An aspartate with an arginine for its neighbor marks one edge of this site on GrpE, a nucleotide exchange factor from Actinomycetes. From that helical pair, the site spreads across strands and a loop, mixing acidic and nonpolar side chains.

Target sequence: MIAKAAAWWRQMRRGRGETPPDPERDLLVAAMIDIGDRLRDRDPALWKRLNRHLGEVGVECVIVDGQPYDERLHDAVGREPTADPDLQKTVASTERAGYVDRGRVLRLPEVMVFRTEGIGDDG

Starting design, a helical minibinder of 71 residues: MEERKFREIRERVEEFLNEDDREEFERYFEAAIRRGLSAEETLDFISEEARRAGNYELFRAVRRLARAVFQ

All structures and outcomes here were computed, and none was tested by experiment. Each trial changed the best design so far, called the parent, and was compared with it. Changes always refer to the binder.

Trial 1 combined Y56H/L65V in the fourth helix. Y56 lay against target loop residues D65 and G66, while L65 had no lasting target contact. The modelled interface deteriorated sharply, leaving no reliable binding arrangement. Either smaller side chain could have been responsible.

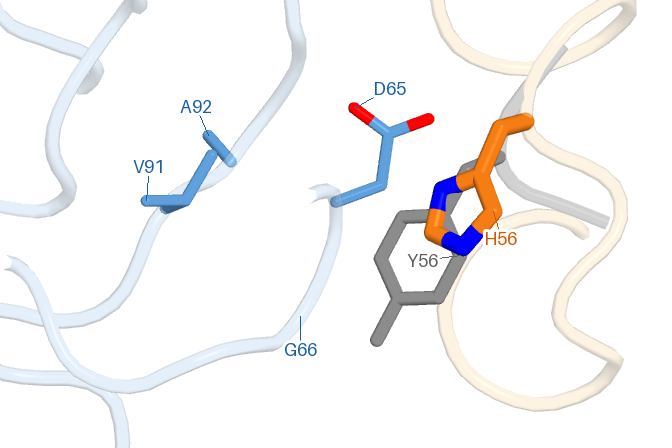
Y56H overlaid on the parent's pose near target D65, G66 and A92, with the old side chain gray, the new one orange and target residues blue. In every panel, a dashed line is a polar contact in that particular model; the text follows the consensus of the predictions, so the two can differ.

Trial 2 made E2D/K5Y/R51V. The first two positions lay off the interface, whereas R51, in the third helix, rested on target L87 and F114. The calculation strongly disfavored the variant and could not place it with confidence. Valine is chemically suited to such greasy neighbors, so the contacts offer no clear explanation.

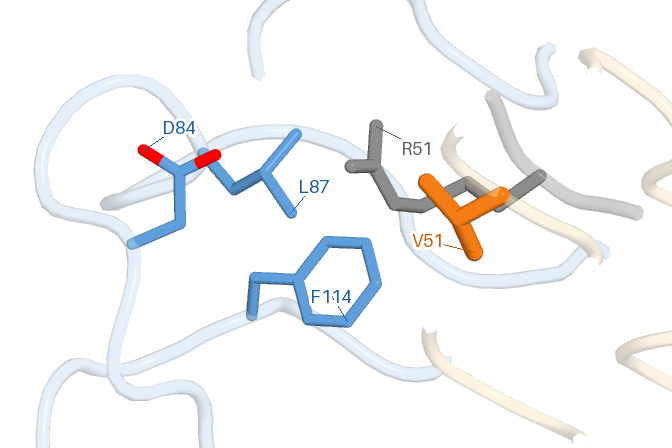
R51V beside target L87 and F114.

Trial 3 tested F59L, replacing a ring on the fourth helix that lay across target E80, A92, S93 and F114. Binding was predicted to suffer greatly, and the docking became uncertain. In this parent, leucine apparently could not stand in for the ring.

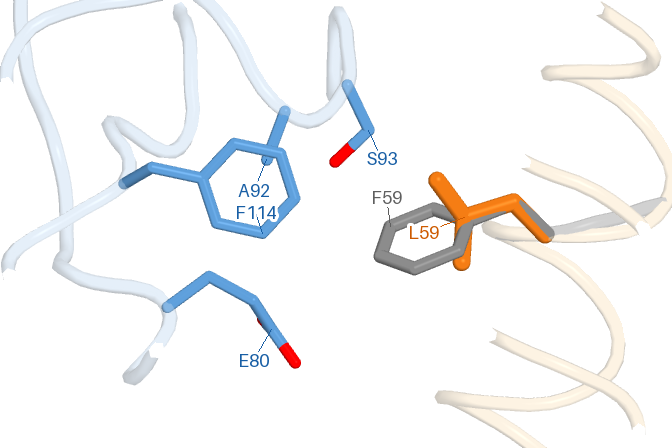
F59L overlaid on the parent's pose near target E80, A92, S93 and F114.

Trial 4 introduced S47K/A61R, in the third and fourth helices, where neither small residue had held a steady target contact. The modelled interface improved, and both changes were kept. K47 formed a salt bridge with target E80, and R61 lay against target D41 and paired with its charge. Binder R63 also gained contacts with target E95 and M112, and binder N18 a hydrogen bond to the D41 backbone. The long, positive side chains probably reached acids that serine and alanine could not, though their contributions were not separated.

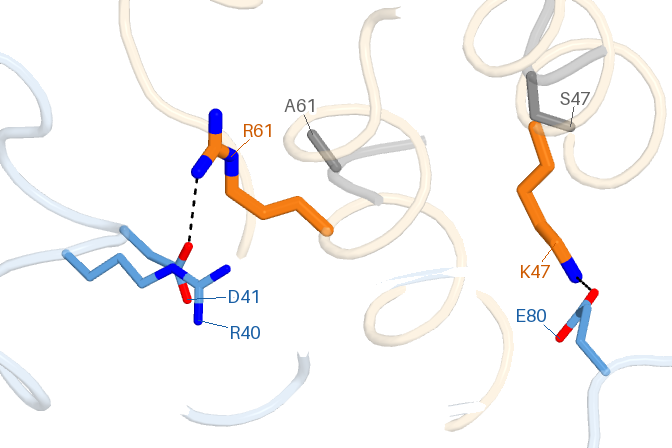
S47K and A61R with target R40, D41 and E80.

Trial 5 paired N18S/R60K. Loop residue N18 touched target P44 and the D41 backbone. R60 lay along target R40, S93 and E95 and formed a salt bridge with D41. By the model, the variant was far less likely to bind, with no dependable pose. Lysine preserved the charge, so the loss may reflect arginine's shape or serine's shorter reach.

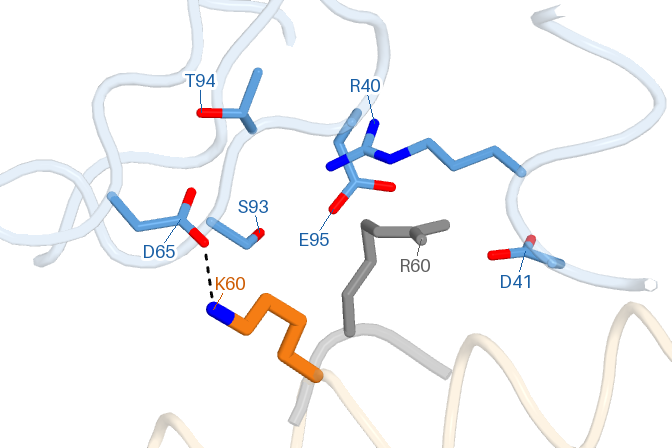
R60K among target R40, D41, S93 and E95.

Trial 6 made R51M/Y56F/R63Y. R51 contacted target L87 and F114, Y56 the D65 loop, and R63 both E95 and M112. The variant was heavily disfavored and found no convincing placement. Removing two positive charges beside an acidic surface may have hurt, as may losing the tyrosine hydroxyl.

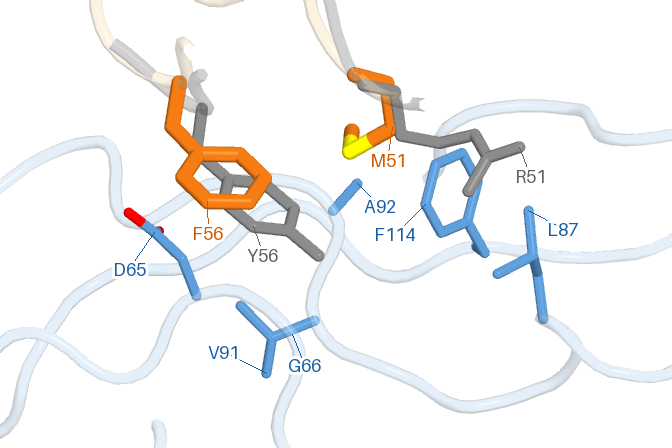
R51M and Y56F overlaid on the parent's pose near target D65, G66, L87 and F114.

Trial 7 combined N18R/E57Q/R60K. N18 and R60 had the contacts described in trial 5, and E57 paired with target R40 while sitting near the like charges of D41 and D65. The changes were predicted to impair binding severely, and no trustworthy complex emerged. Glutamine would ease that repulsion but sacrifice the salt bridge. Positions 18 and 60 had now failed together twice, leaving the blame unresolved.

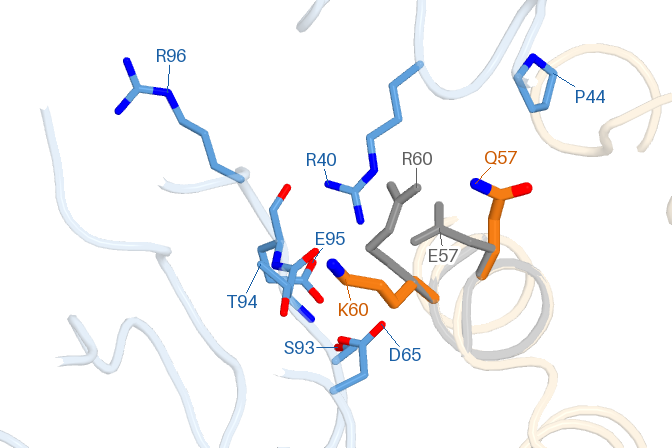
E57Q and R60K overlaid on the parent's pose near target R40, D65 and E95.

Trial 8 tried F59Q on the ring covering target E80, A92, S93 and F114. The calculation favored it, and it entered the parent. Q59 hydrogen-bonded to the backbone of target A92, while binder R63 settled against E80 and hydrogen-bonded to S93. An amide can satisfy exposed backbone groups on a strand, which may have outweighed the lost aromatic packing.

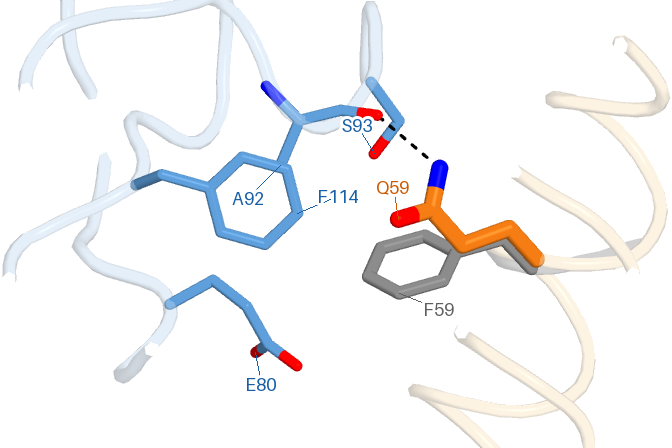
F59Q beside target E80, A92, S93 and F114.

Trial 9 made K47A/L58K/Q71R. Only K47 had a persistent target contact, its salt bridge with E80. The modelled interface deteriorated badly, and the binder's position became unclear. Losing that pair is a plausible cause, although a charge at position 58 might also have disturbed the fold.

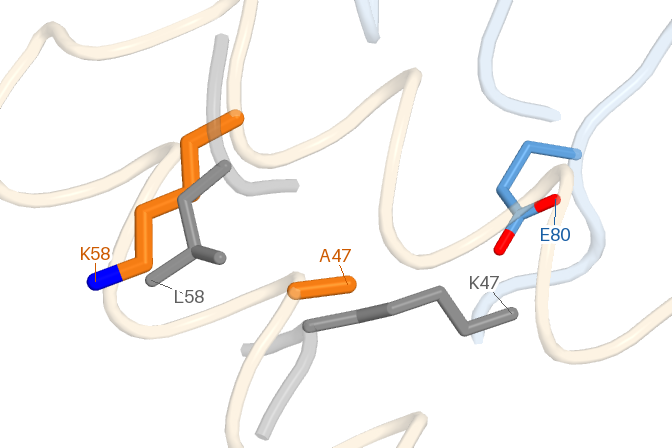
K47A and L58K overlaid on the parent's pose near target E80.

Trial 10 joined R51T/Y56H/R64K. R51 rested on target L87 and F114, Y56 on D65 and G66, and R64 paired with D41. The model judged this variant more likely to bind, and all three changes were carried forward. T51 and K64 retained their predecessors' contacts. H56 stayed against D65 and hydrogen-bonded to the A92 backbone. Binder R61 gained a bond to the D41 backbone as N18 lost its own. The histidine's new bond may have helped, but no change was isolated. Y56H, part of a failure in trial 1, was evidently acceptable here.

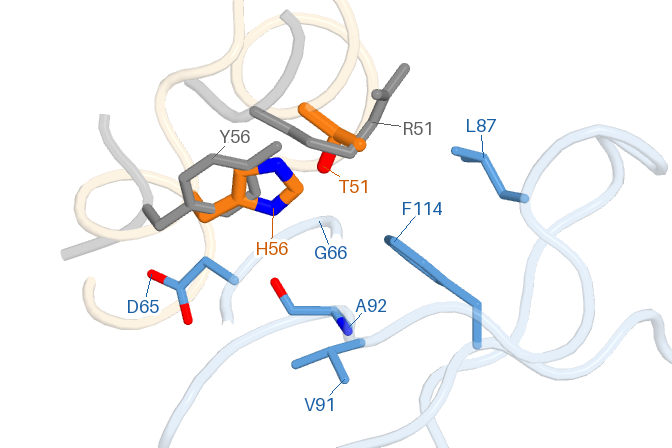
R51T and Y56H with target D65, L87, A92 and F114.

Trial 11 tested E57K/Q59M/K64R, at residues engaging target R40, A92 and D41, respectively. Predicted binding fell steeply, with no credible pose. Arginine had served at position 64 before, so suspicion fell more on the other changes, especially E57K, which turned attraction to R40 into repulsion.

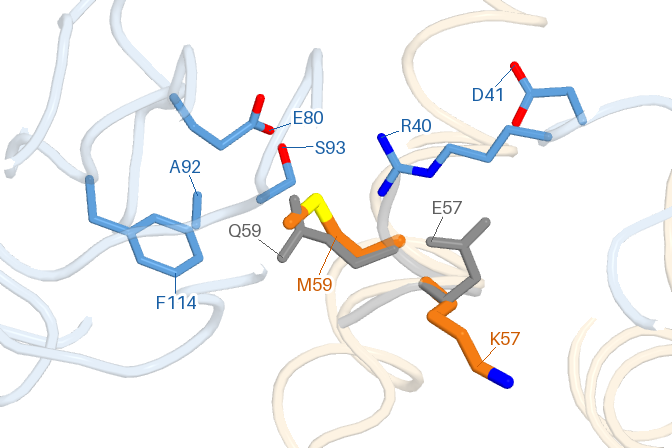
E57K and Q59M near target R40, D41, A92 and F114.

Trial 12 made A31E/F45Y, in the second and third helices, both off the interface. The calculation showed no clear preference, and the parent stayed. Neither new side chain engaged the target, which probably explains the tolerance.

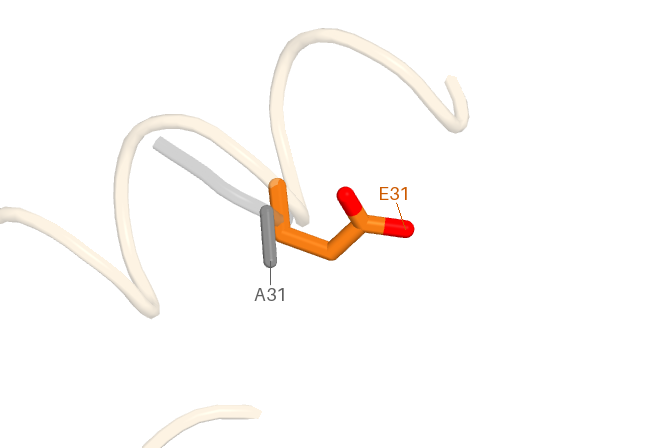
A31E, with no target residue close enough to draw.

Trial 13 applied K47M to the lysine paired with target E80. This was predicted to impair binding greatly. M47 only grazed E80, binder Q59 lost its hold on A92, and binder T51 left L87. Methionine is similar in length but neutral, so the positive charge seems to have anchored this side of the interface.

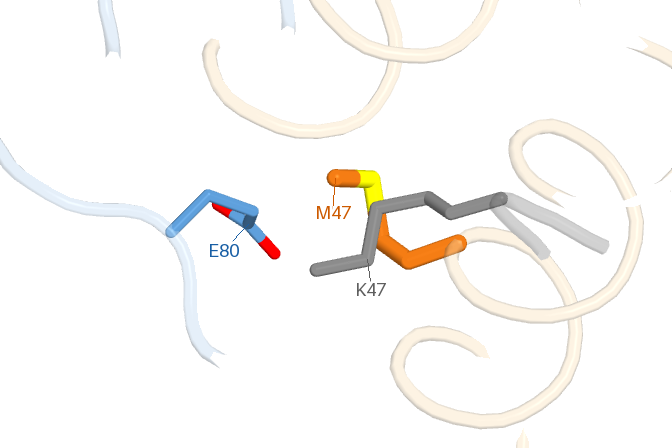
K47M beside target E80.

Trial 14 tested L65V alone, at a position without steady target contact. The modelled interface deteriorated, though less drastically than in trial 1. V65 also stayed clear of the target, yet binder R61 lost its salt bridge with D41 and T51 its contact with L87, while binder F16 met target R42. Valine, shorter and less suited to helices, may have shifted the binding helix.

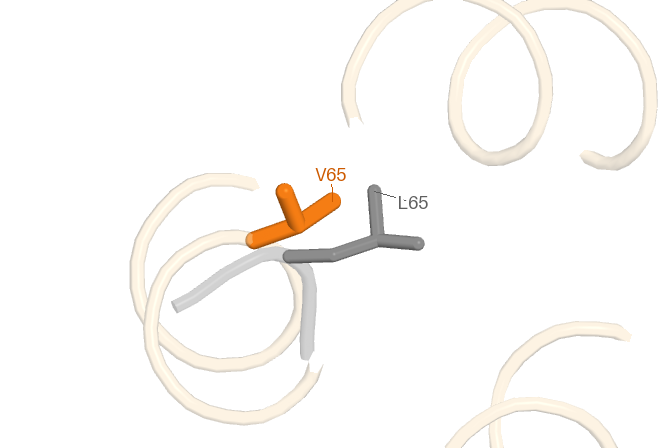
L65V, with no target residue within drawing range.

Trial 15 combined R61Q/K64D/R67Q. R61 and K64 both paired with target D41, R61 also bonded to the R40 and D41 backbone, and R67 brushed M112. The variant was far less likely to bind, by the model, and its placement was unresolved. Stripping positive charge and setting an acid beside D41 probably made this patch repulsive.

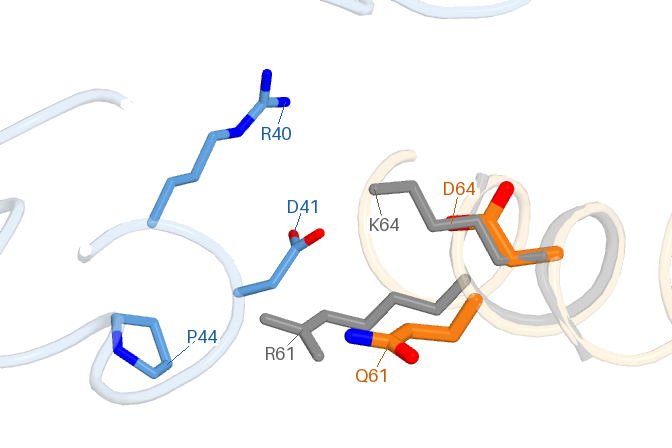
R61Q and K64D overlaid on the parent's pose near target R40, D41 and P44.

Trial 16 isolated F45Y, away from the interface. Predicted binding was essentially unchanged. Y45 found no target partner, so its hydroxyl apparently added little.

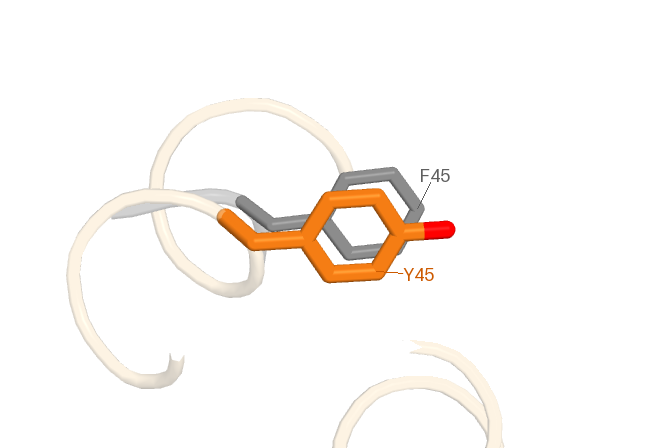
F45Y, with no target residue near enough to show.

Trial 17 made Q59L, replacing the amide bonded to the target A92 backbone. The modelled interface held about level, and the parent was retained. L59 nestled against E80, A92 and F114, while binder T51 lost touch with L87. Nonpolar packing may have offset the missing hydrogen bond. Leucine had failed here in trial 3, so the contacts acquired since then probably made this position more forgiving.

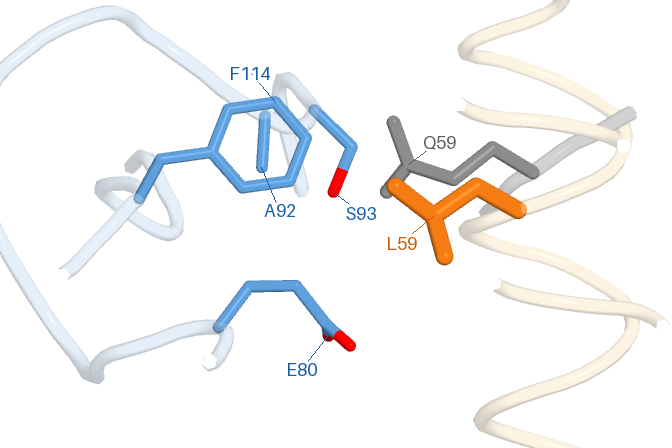
Q59L beside target E80, A92 and F114.

Trial 18 combined F45Y/Q59L, one position off the interface and the other on target A92. The calculation rated it much like the parent. Contacts matched trial 17, with no sign that the two changes cooperated.

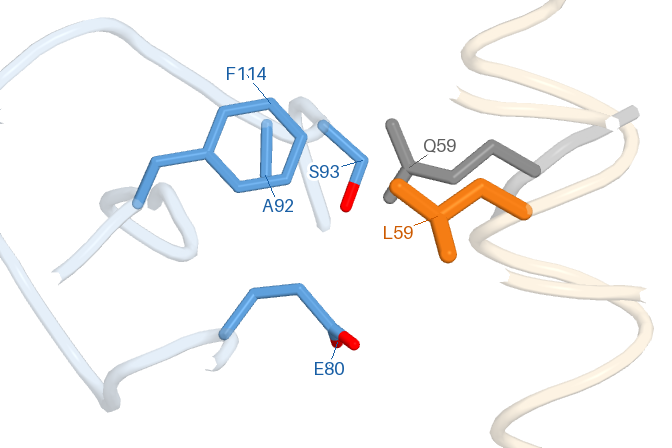
Q59L in the double variant, near target E80, A92 and F114.

Trial 19 tried Q59M at the same contact with the A92 backbone. Predicted binding barely moved. M59 leaned on A92 without a hydrogen bond, and its tolerance pointed further toward E57K as the problem in trial 11.

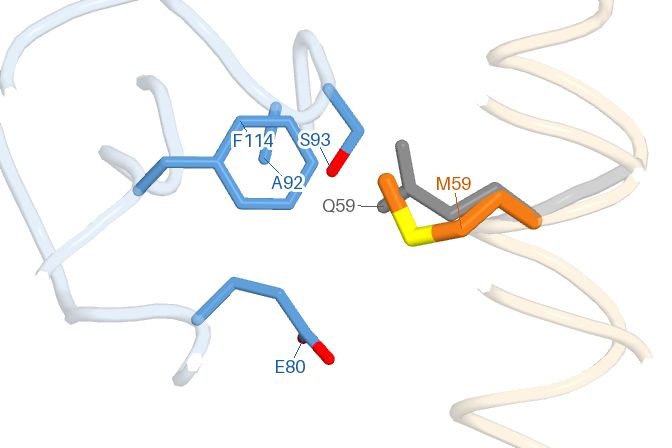
Q59M near target E80, A92, S93 and F114.

The best design overall came from trial 10 and carried S47K/R51T/Y56H/F59Q/A61R/R64K. It was strongly favored over the start, with a confidently modelled interface.

Final sequence: MEERKFREIRERVEEFLNEDDREEFERYFEAAIRRGLSAEETLDFIKEEATRAGNHELQRRVRKLARAVFQ

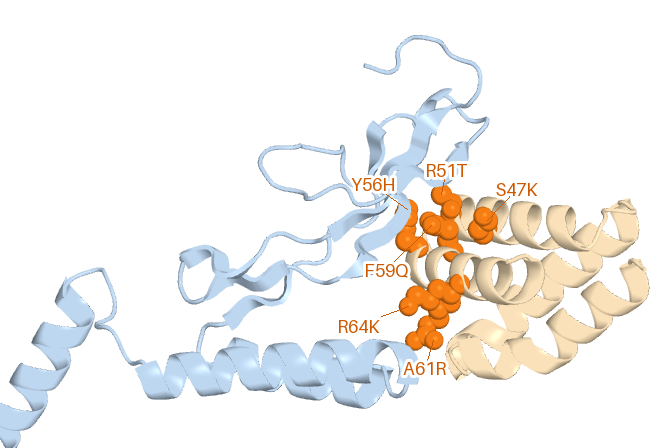
The final complex, with the target pale blue, the binder pale orange and side chains that differ from the start as orange spheres.

For this target, the predictions favor positive side chains facing its acids: binder K47 at E80, R63 at E80 and E95, and R60, R61 and K64 around D41. Binder E57 supplies the opposite charge for target R40. Among these, only K47 was tested by a single change. Along the strands, the model favors H56 and Q59 bonding to the backbone of target A92, with T51 resting on L87 and F114. Leucine or methionine served about equally at position 59 once the other contacts were in place. The predictions argue against neutralizing K47 or shortening L65 to valine, even though L65 makes no steady target contact. Less directly, they warn against replacing N18 and R60 together, placing an acid beside target D41, or pointing a positive residue from position 57 at target R40.